Designing a minibinder against a Propionicimonas alpha/beta hydrolase

The target is an alpha/beta hydrolase family protein from Propionicimonas, or possibly one domain of it. The site comprises a strand running from R140 to V144, the loop residues R145 and R156, and a neighbouring helical surface from E161 to L175. It offers backbone for strand pairing and a hydrophobic patch bordered by charged side chains.

Target sequence: MRFVIAPGYLDSDEGHWQTLWQREWGAQAVRTAPSSWDEPEFEDWQAALDAAIEPGSVIVAHSLGCLATLAWLDRHPGVAAGAFLVAVPDAGRPDFPETSRGFARPTTPVADPVLMVGSTDDPYADWPFTQQTAALLGVRLVEVRGGGHLSTASGRGPWHEGRALLDEFVTGLSLTEPHP

Starting binder, 74 residues: MILLLSFINPEDDKYYLAEFELDEDGRLVSSEVYESDVRIVPTSDETLERLRANGFEVTETGENEYTPKLIEEN

A model of the two together, with the target as the first chain:
């Protein structure tokens, strides 16, 4: 199983759950490498996903990386095994960073398996937005009560519960793809 | 394999997460239940089916929320 780590704005620091999981996975994981983390460009981040993703990969995304991943999935249905999307931000907010305005979520159902994990008090996505987004995309949503942005500042460390969610999700992918 | 079930304990009104580990034959190997801020709604049909196959009665206790109760013949 190949894991593709797709961080958000400013990358994910040493304490971020994405970074800690990548270290545990070792050679099974690769992180996207866009030209810039603090001046994100939509097509640059699409190219970074293209370079990192192989058929059958599971994408593990956070924040702005979720928007990039959703757009990538819309462009490449049936290639990834699935995506685990944490803290999808609301690109339609008036206070959404100007440097990230080229990123928008797709509004059509996602063809590939997706699990969304959202926090009820995410400062970049209120809960009704998160619920509506999951419904519009036709994907599962798991609620984290009071999780903040589910970043390093949220204090999750290796985030054992999030890892259990991912493991359950990945197991479900195997059950839907029988092997002769 | 890992199955997850979140539920609200009616005695303290707190959220809990149950983690179930199954072997290759689908039999329960171990379980752990702890207080958690994670809420899985809806619980997957696969999870419900596998828990019931292992002797759990899985009762809906809210809007698409389920509480496991082990039914063992003693």
């Amino acid at each position: 199983m190949r894991f593709v780590i797709a961080p958000g704005y400013l990358d994910s620091d040493e304490g971020h759950w994405q970074t800690l999981w990548q270290r545990e996975w070792g050679a099974q994981a690769v992180r996207t490498a866009p030209s810039s983390w603090d001046e994100p460009e939509f097509e640059d981040w699409q190219a970074a996903l293209d370079a990192a993703i192989e058929p059958g990969s599971v994408i593990v995304a956070h924040s702005l990386g979720c928007l990039a991943t959703l757009a990538w999935l819309d462009r490449h249905p049936g290639v990834a095994a699935g995506a685990f999307l944490v803290a999808v931000p609301d690109a339609g907010r008036p206070d959404f960073p100007e440097t990230s305005r080229g990123f928008a979520r797709p509004t059509t159902p996602v063809a590939d398996p997706v699990l969304m994990v959202g926090s009820t008090d995410d400062p970049y996505a209120d809960w009704p937005f998160t619920q509506q987004t999951a419904a519009l995309l036709g994907v599962r949503l798991v609620e984290v009560r009071g999780g903040g942005h589910l970043s390093t500042a949220s204090g999750r460390g290796p985030w054992h519960e999030g890892r259990a969610l991912l493991d359950e999700f990945v197991t479900g992918l195997s059950l839907t793809e029988p092997h002769p | 394999m890992i199955l997850l079930l979140s539920f609200i304990n009616p005695e303290d009104d707190k959220y809990y997460l149950a983690e179930f580990e199954l072997d290759e034959d689908g039999r329960l190997v171990s379980s752990e239940v702890y207080e958690s801020d994670v809420r899985i709604v809806p619980t997957s049909d696969e999870t419900l089916e596998r828990l019931r196959a292992n002797g759990f009665e899985v009762t809906e206790t809210g809007e698409n929320e389920y509480t496991p109760k082990l039914i063992e013949e003693n």

All structures and binding effects described here are computed predictions, not measurements.

At the start, the binder's D37 and R39 make backbone hydrogen bonds with the target's R145 and E143, and salt bridges with R156 and E143, respectively. Binder residues M1, L4, V38 and I40 supply hydrophobic packing, Y15 lies against the target's R145, and Y34 and S36 meet its E161. Each step substitutes binder residues in the parent, meaning the best design so far.

With P42Q, the first substitution, binding is expected to stay level with the parent. The proline, in a loop after the binder's fourth strand, has no stable contact, and the glutamine only grazes the target's R140. The binder's I40 also loses its packing on V142. The starting design remains the parent.

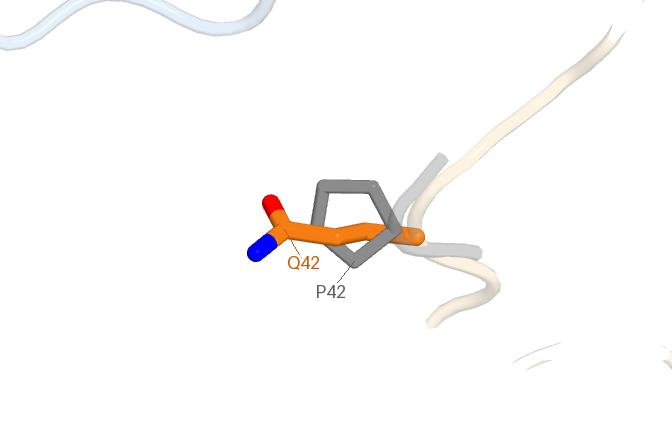
P42Q, with no target residue near enough to draw; close-ups show old side chains in gray, new ones in orange and target residues in blue. The close-ups each come from a single predicted structure, whose polar contacts are dashed; a bond that most other predictions lack is treated as absent in the text.

Combining M1Q, V41M and P42Q gives a variant predicted to bind better. At the start of the binder's first strand, Q1 keeps the methionine's contact with the target's T171 but gives up L175, while neighbouring I2 gains packing on D167 and a backbone hydrogen bond to T171. In the loop, where V41 only brushed the target's L141, M41 packs against it and pairs with its backbone. Q42 now hydrogen-bonds to R140 through its own backbone, and also to the backbone of L141, although I40 again leaves V142. Longer strand pairing is a plausible reason for the gain, but no one substitution can take the credit. All three are carried forward.

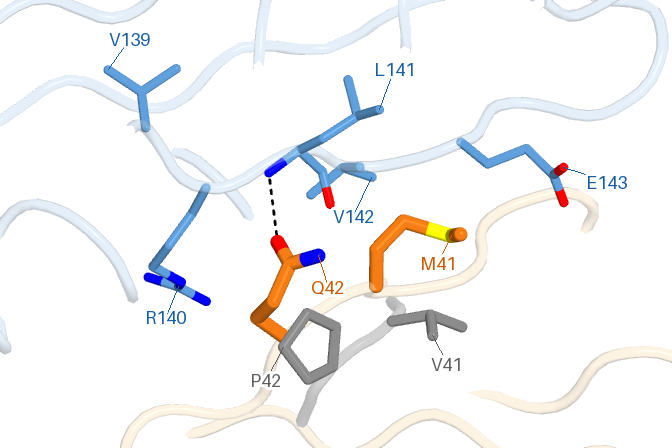
V41M and P42Q beside target residues V139 to E143.

T47L, in the binder's first helix, is predicted to weaken binding and is dropped. The threonine hydrogen-bonds to the target's E168, which a leucine side chain cannot do, and L47 finds no lasting contact. The binder's E19 and I40 gain packing on A164 and V142, but M41 loses its hold on L141 and Q42 its bond to R140. The hydroxyl may help seat the binder so that the loop can pair.

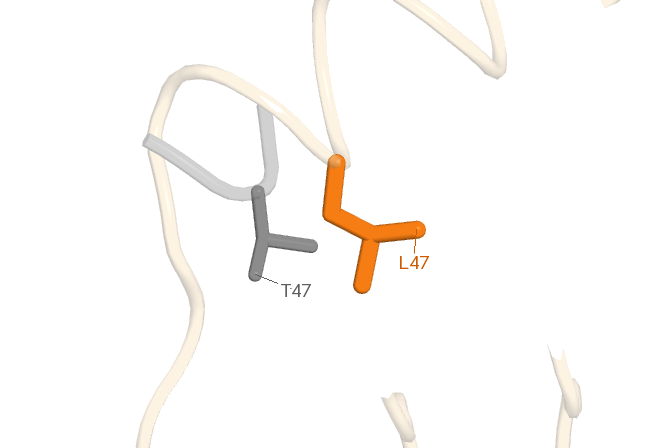
T47L, with the old binder laid onto the new pose and no target residue close enough to draw.

Taken together, I2R, Y15A and V38A are expected to bind less tightly than the parent. R2 preserves the isoleucine's contacts with the target's D167, E168 and T171. On the second strand, A15 loses everything the tyrosine provides in the parent, namely packing and hydrogen bonds with E143 and R145. On the fourth, A38 only skims the target where valine packed on E161 and L165. The binder's E19 picks up A164. Losing the tyrosine is a natural suspect, though this step cannot separate the three, and the parent stands.

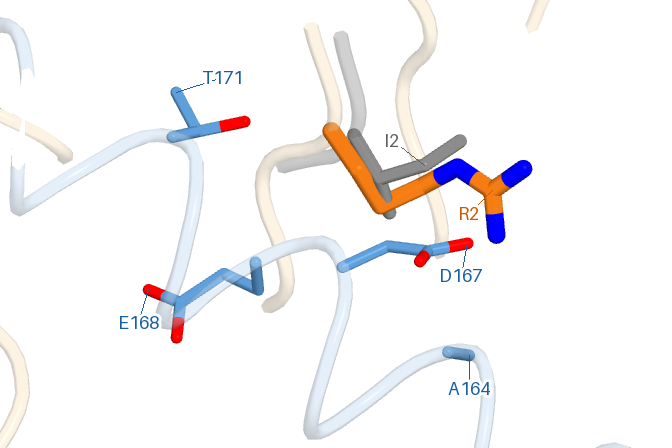
I2R beside the target's A164, D167, E168 and T171.

Once Y15E is introduced, binding is expected to decrease. The variant has no reliably modelled pose, so its contacts cannot be read. Glutamate might seem a good partner for the target's R145, but it would also bring negative charge near E143 and remove the ring that lies against both. A neutral aromatic with a hydroxyl probably suits this mixed pair better, and Y15 stays.

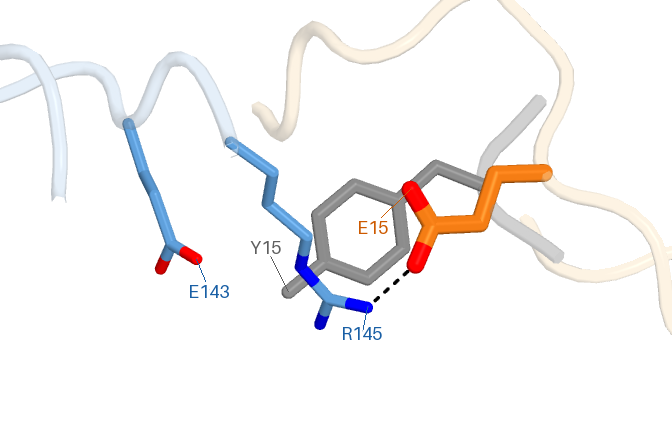
Y15E with the target's E143 and R145.

The V38A variant, with nothing else changed, binds better in the prediction. Alanine gives up the valine's packing on the target's E161 and L165, and only lightly touches V142, E143, V144 and L165. Meanwhile the binder's Q42 gains packing on R140, and its D37 no longer sits close to the like charge of E161. A small side chain, I infer, lets the paired strands settle more comfortably. This becomes the parent, and it suggests that the earlier triple suffered from I2R, Y15A or the combination.

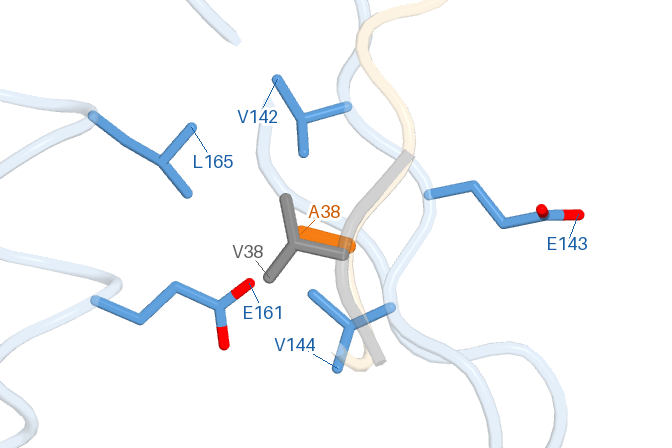
V38A among the target's V142, E143, V144, E161 and L165.

R50N brings no predicted gain or loss. The long arginine side chain, on the binder's first helix, packs on the target's L175, which the shorter asparagine hardly reaches. That peripheral contact seems to contribute little, and the parent keeps R50.

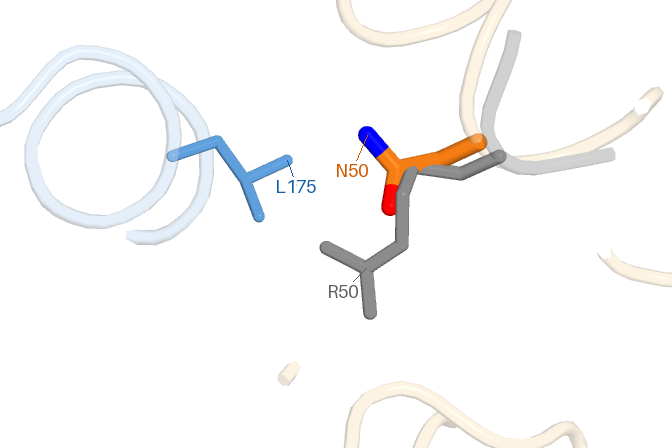
R50N and the target's L175.

As a set, Q1M, Q42G and E65D are predicted to bind less tightly than the parent. M1 regains the target's L175 alongside T171, and position 65, on the sixth strand, makes no persistent contact as either acid. G42 loses the glutamine's packing on R140 and its hydrogen bonds with R140 and L141. A more flexible, less anchored loop could explain the decline, but the glycine is not tested alone. None of the three is kept.

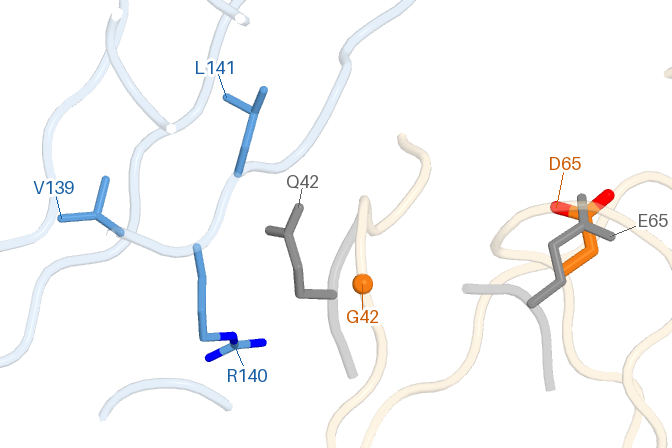
Q42G and E65D, with the target's V139, R140 and L141.

With L4E, M41F and E46D, binding is expected to fall sharply, and no dependable pose emerges. In the parent, L4 on the first strand packs on the target's A164, L165 and E168, M41 lies against L141 and E143, and E46 on the first helix rests on L175. Glutamate at position 4 would put a charge on a hydrophobic patch beside another acid, phenylalanine may be too bulky at 41, and aspartate shortens the reach of 46. Any of these could contribute, and the variant is set aside.

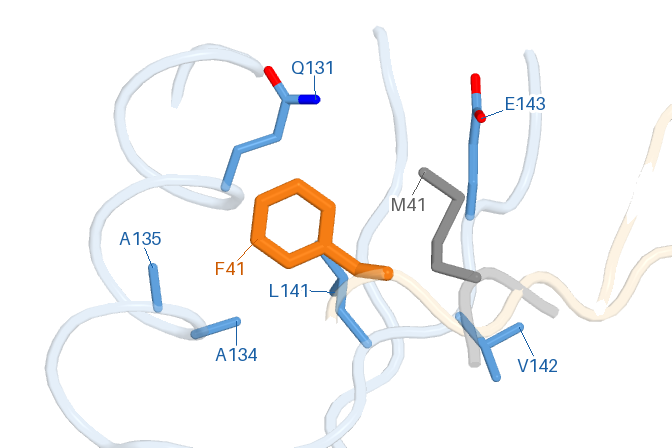
M41F with target residues including Q131, L141, V142 and E143.

The V58I variant is modelled as binding about equally well. Neither side chain at this position on the fifth strand has a stable contact with the target, so the extra methylene has nothing obvious to offer the interface. The parent is unchanged.

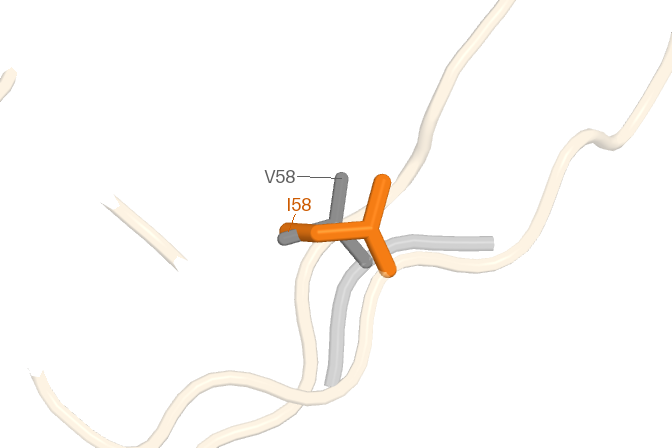
V58I, with no target residue within drawing range.

Q1F is predicted to bind worse, so it is dropped. Glutamine packs on the target's T171 alone, whereas phenylalanine covers L175 as well. The contacts do not explain the loss. Methionine also reaches L175, so covering that leucine from position 1 seems to be no guarantee of improvement.

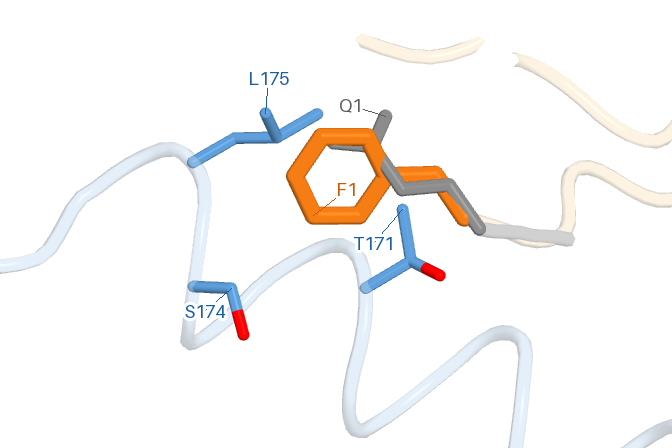
Q1F beside the target's T171, S174 and L175.

On its own, M41Y is expected to bind far less tightly than the parent. Tyrosine keeps the backbone pairing with the target's L141 and the packing on E143, and adds a hydrogen bond to E143 and contact with W127. What it loses is the methionine's packing on L141. A flexible chain may fit against that leucine in a way a rigid ring cannot, which would also be consistent with the result for the phenylalanine-containing variant. M41 stays.

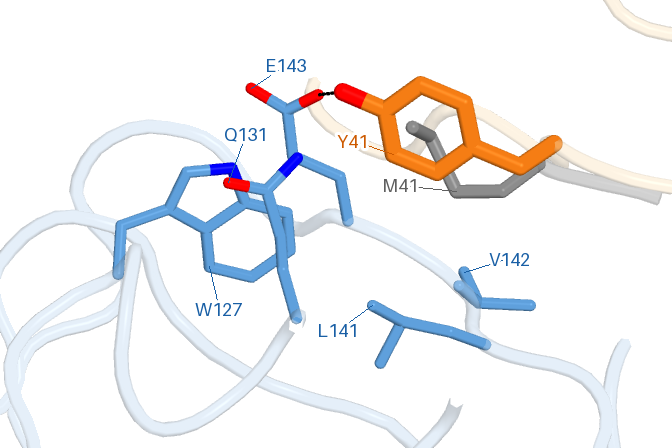
M41Y with the target's W127, Q131 and L141 to E143.

With A38I, binding is expected to decrease relative to the parent. Isoleucine restores the packing on the target's E161 and L165 that valine had and alanine gave up. Both branched residues therefore fare worse than alanine despite fuller contact, which suggests that bulk here holds the binder's strand slightly out of place. A38 is retained.

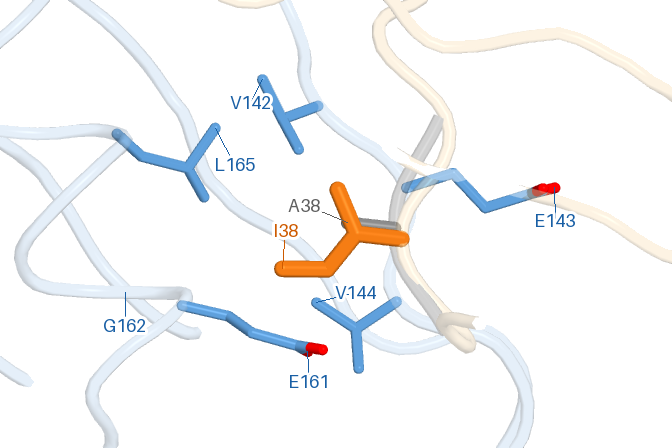
A38I among the target's V142 to V144, E161, G162 and L165.

The variant carrying E19I, M41V and R50L is predicted to bind much worse, and it cannot be placed on the target with confidence. In the parent, E19 on the second strand just grazes the target's A164, M41 packs on L141 and E143, and R50 rests on L175. Valine hardly reached L141 in the starting design, so its return is a plausible cause, but the two new hydrophobic side chains may share the blame. The parent stands.

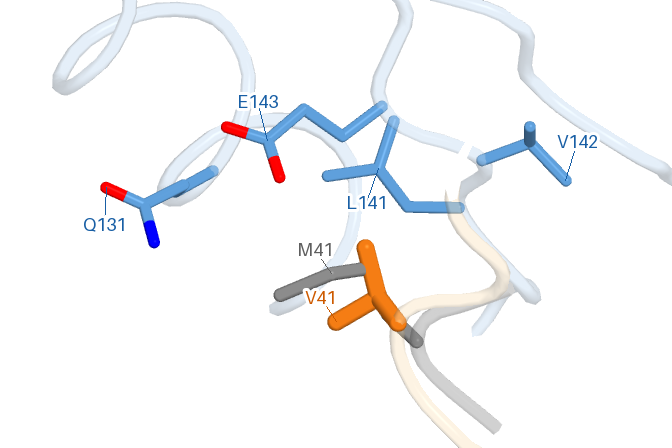
M41V with the target's Q131 and L141 to E143.

E19W lowers predicted binding and is not kept. The glutamate's faint contact with the target's A164 disappears, and the much larger tryptophan finds no consistent partner. The binder's D37 also returns to the vicinity of E161. Repulsion between those acids may play a part, but the contacts give no firm explanation.

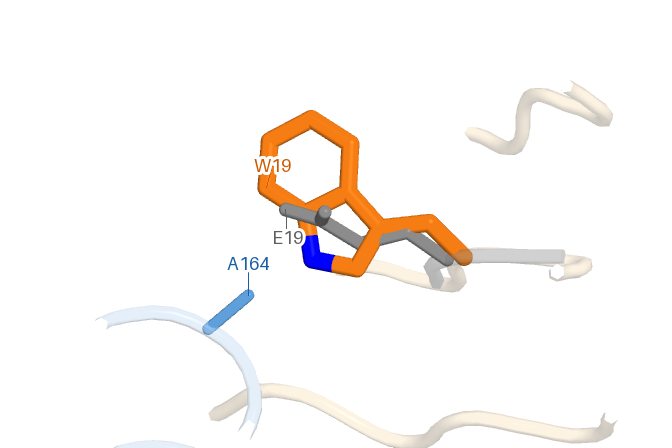
E19W and the target's A164.

By itself, L51I is expected to bind more tightly than the parent, and it is carried forward. Neither leucine nor isoleucine at this position in the first helix has a steady contact with the target, so the interface does not explain the gain. A change in the binder's internal packing is one possibility.

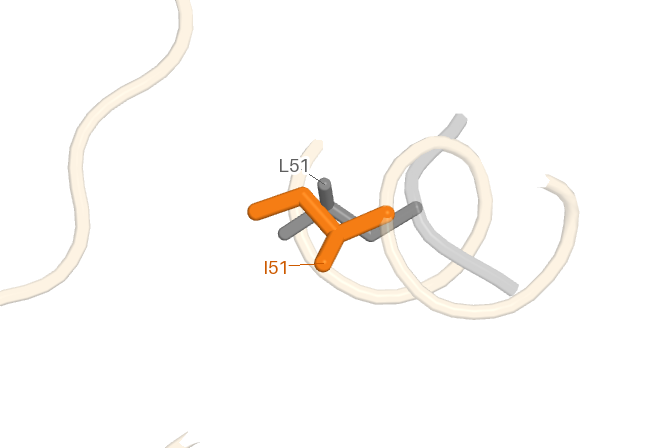
L51I, with no target residue near enough to be shown.

The best design overall carries M1Q, V38A, V41M, P42Q and L51I. It is predicted to bind far better than the starting design, with a confidently modelled interface. Its D37 again lies near the target's E161, so relieving that repulsion is apparently not essential.

Final binder: QILLLSFINPEDDKYYLAEFELDEDGRLVSSEVYESDARIMQTSDETLERIRANGFEVTETGENEYTPKLIEEN

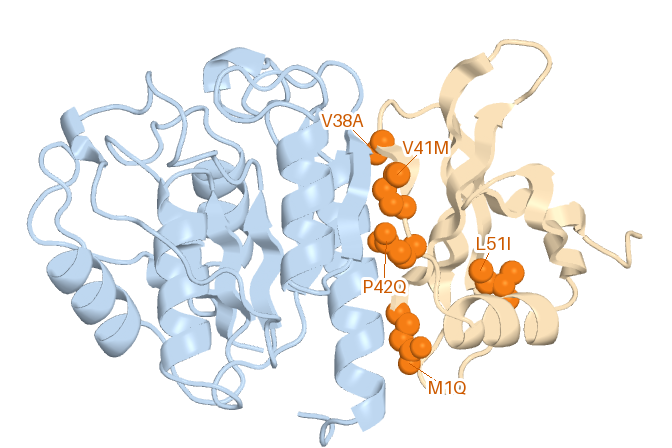
The final complex, with the target pale blue, the binder pale orange and side chains that differ from the start as orange spheres.

The predictions favor a binder that pairs its backbone along the target's strand, with D37, R39 and M41 meeting R145, E143 and L141. Along that stretch they favor a small residue at 38, a flexible hydrophobic methionine at 41, and glutamine at 42 to engage R140 and L141. An acid at 37 to meet R156 is present throughout, though never varied, as are Y34 and S36 against E161. Position 15 appears to want tyrosine across E143 and R145. Against the target's helix, the favored design has leucine at 4 on A164 and L165, glutamine at 1 and isoleucine at 2 by T171, and threonine at 47, with isoleucine at 51 helping for reasons that remain unclear.

The predictions disfavor branched bulk at 38, large aromatics at 1, 19 and 41, glutamate at 15 and leucine at 47. Less certainly, since they appear only in combinations, they disfavor an acid at 4 and glycine at 42. Extra contact, particularly with L175, does not by itself improve predicted binding, and close, uncrowded pairing along the target's strand seems to matter more.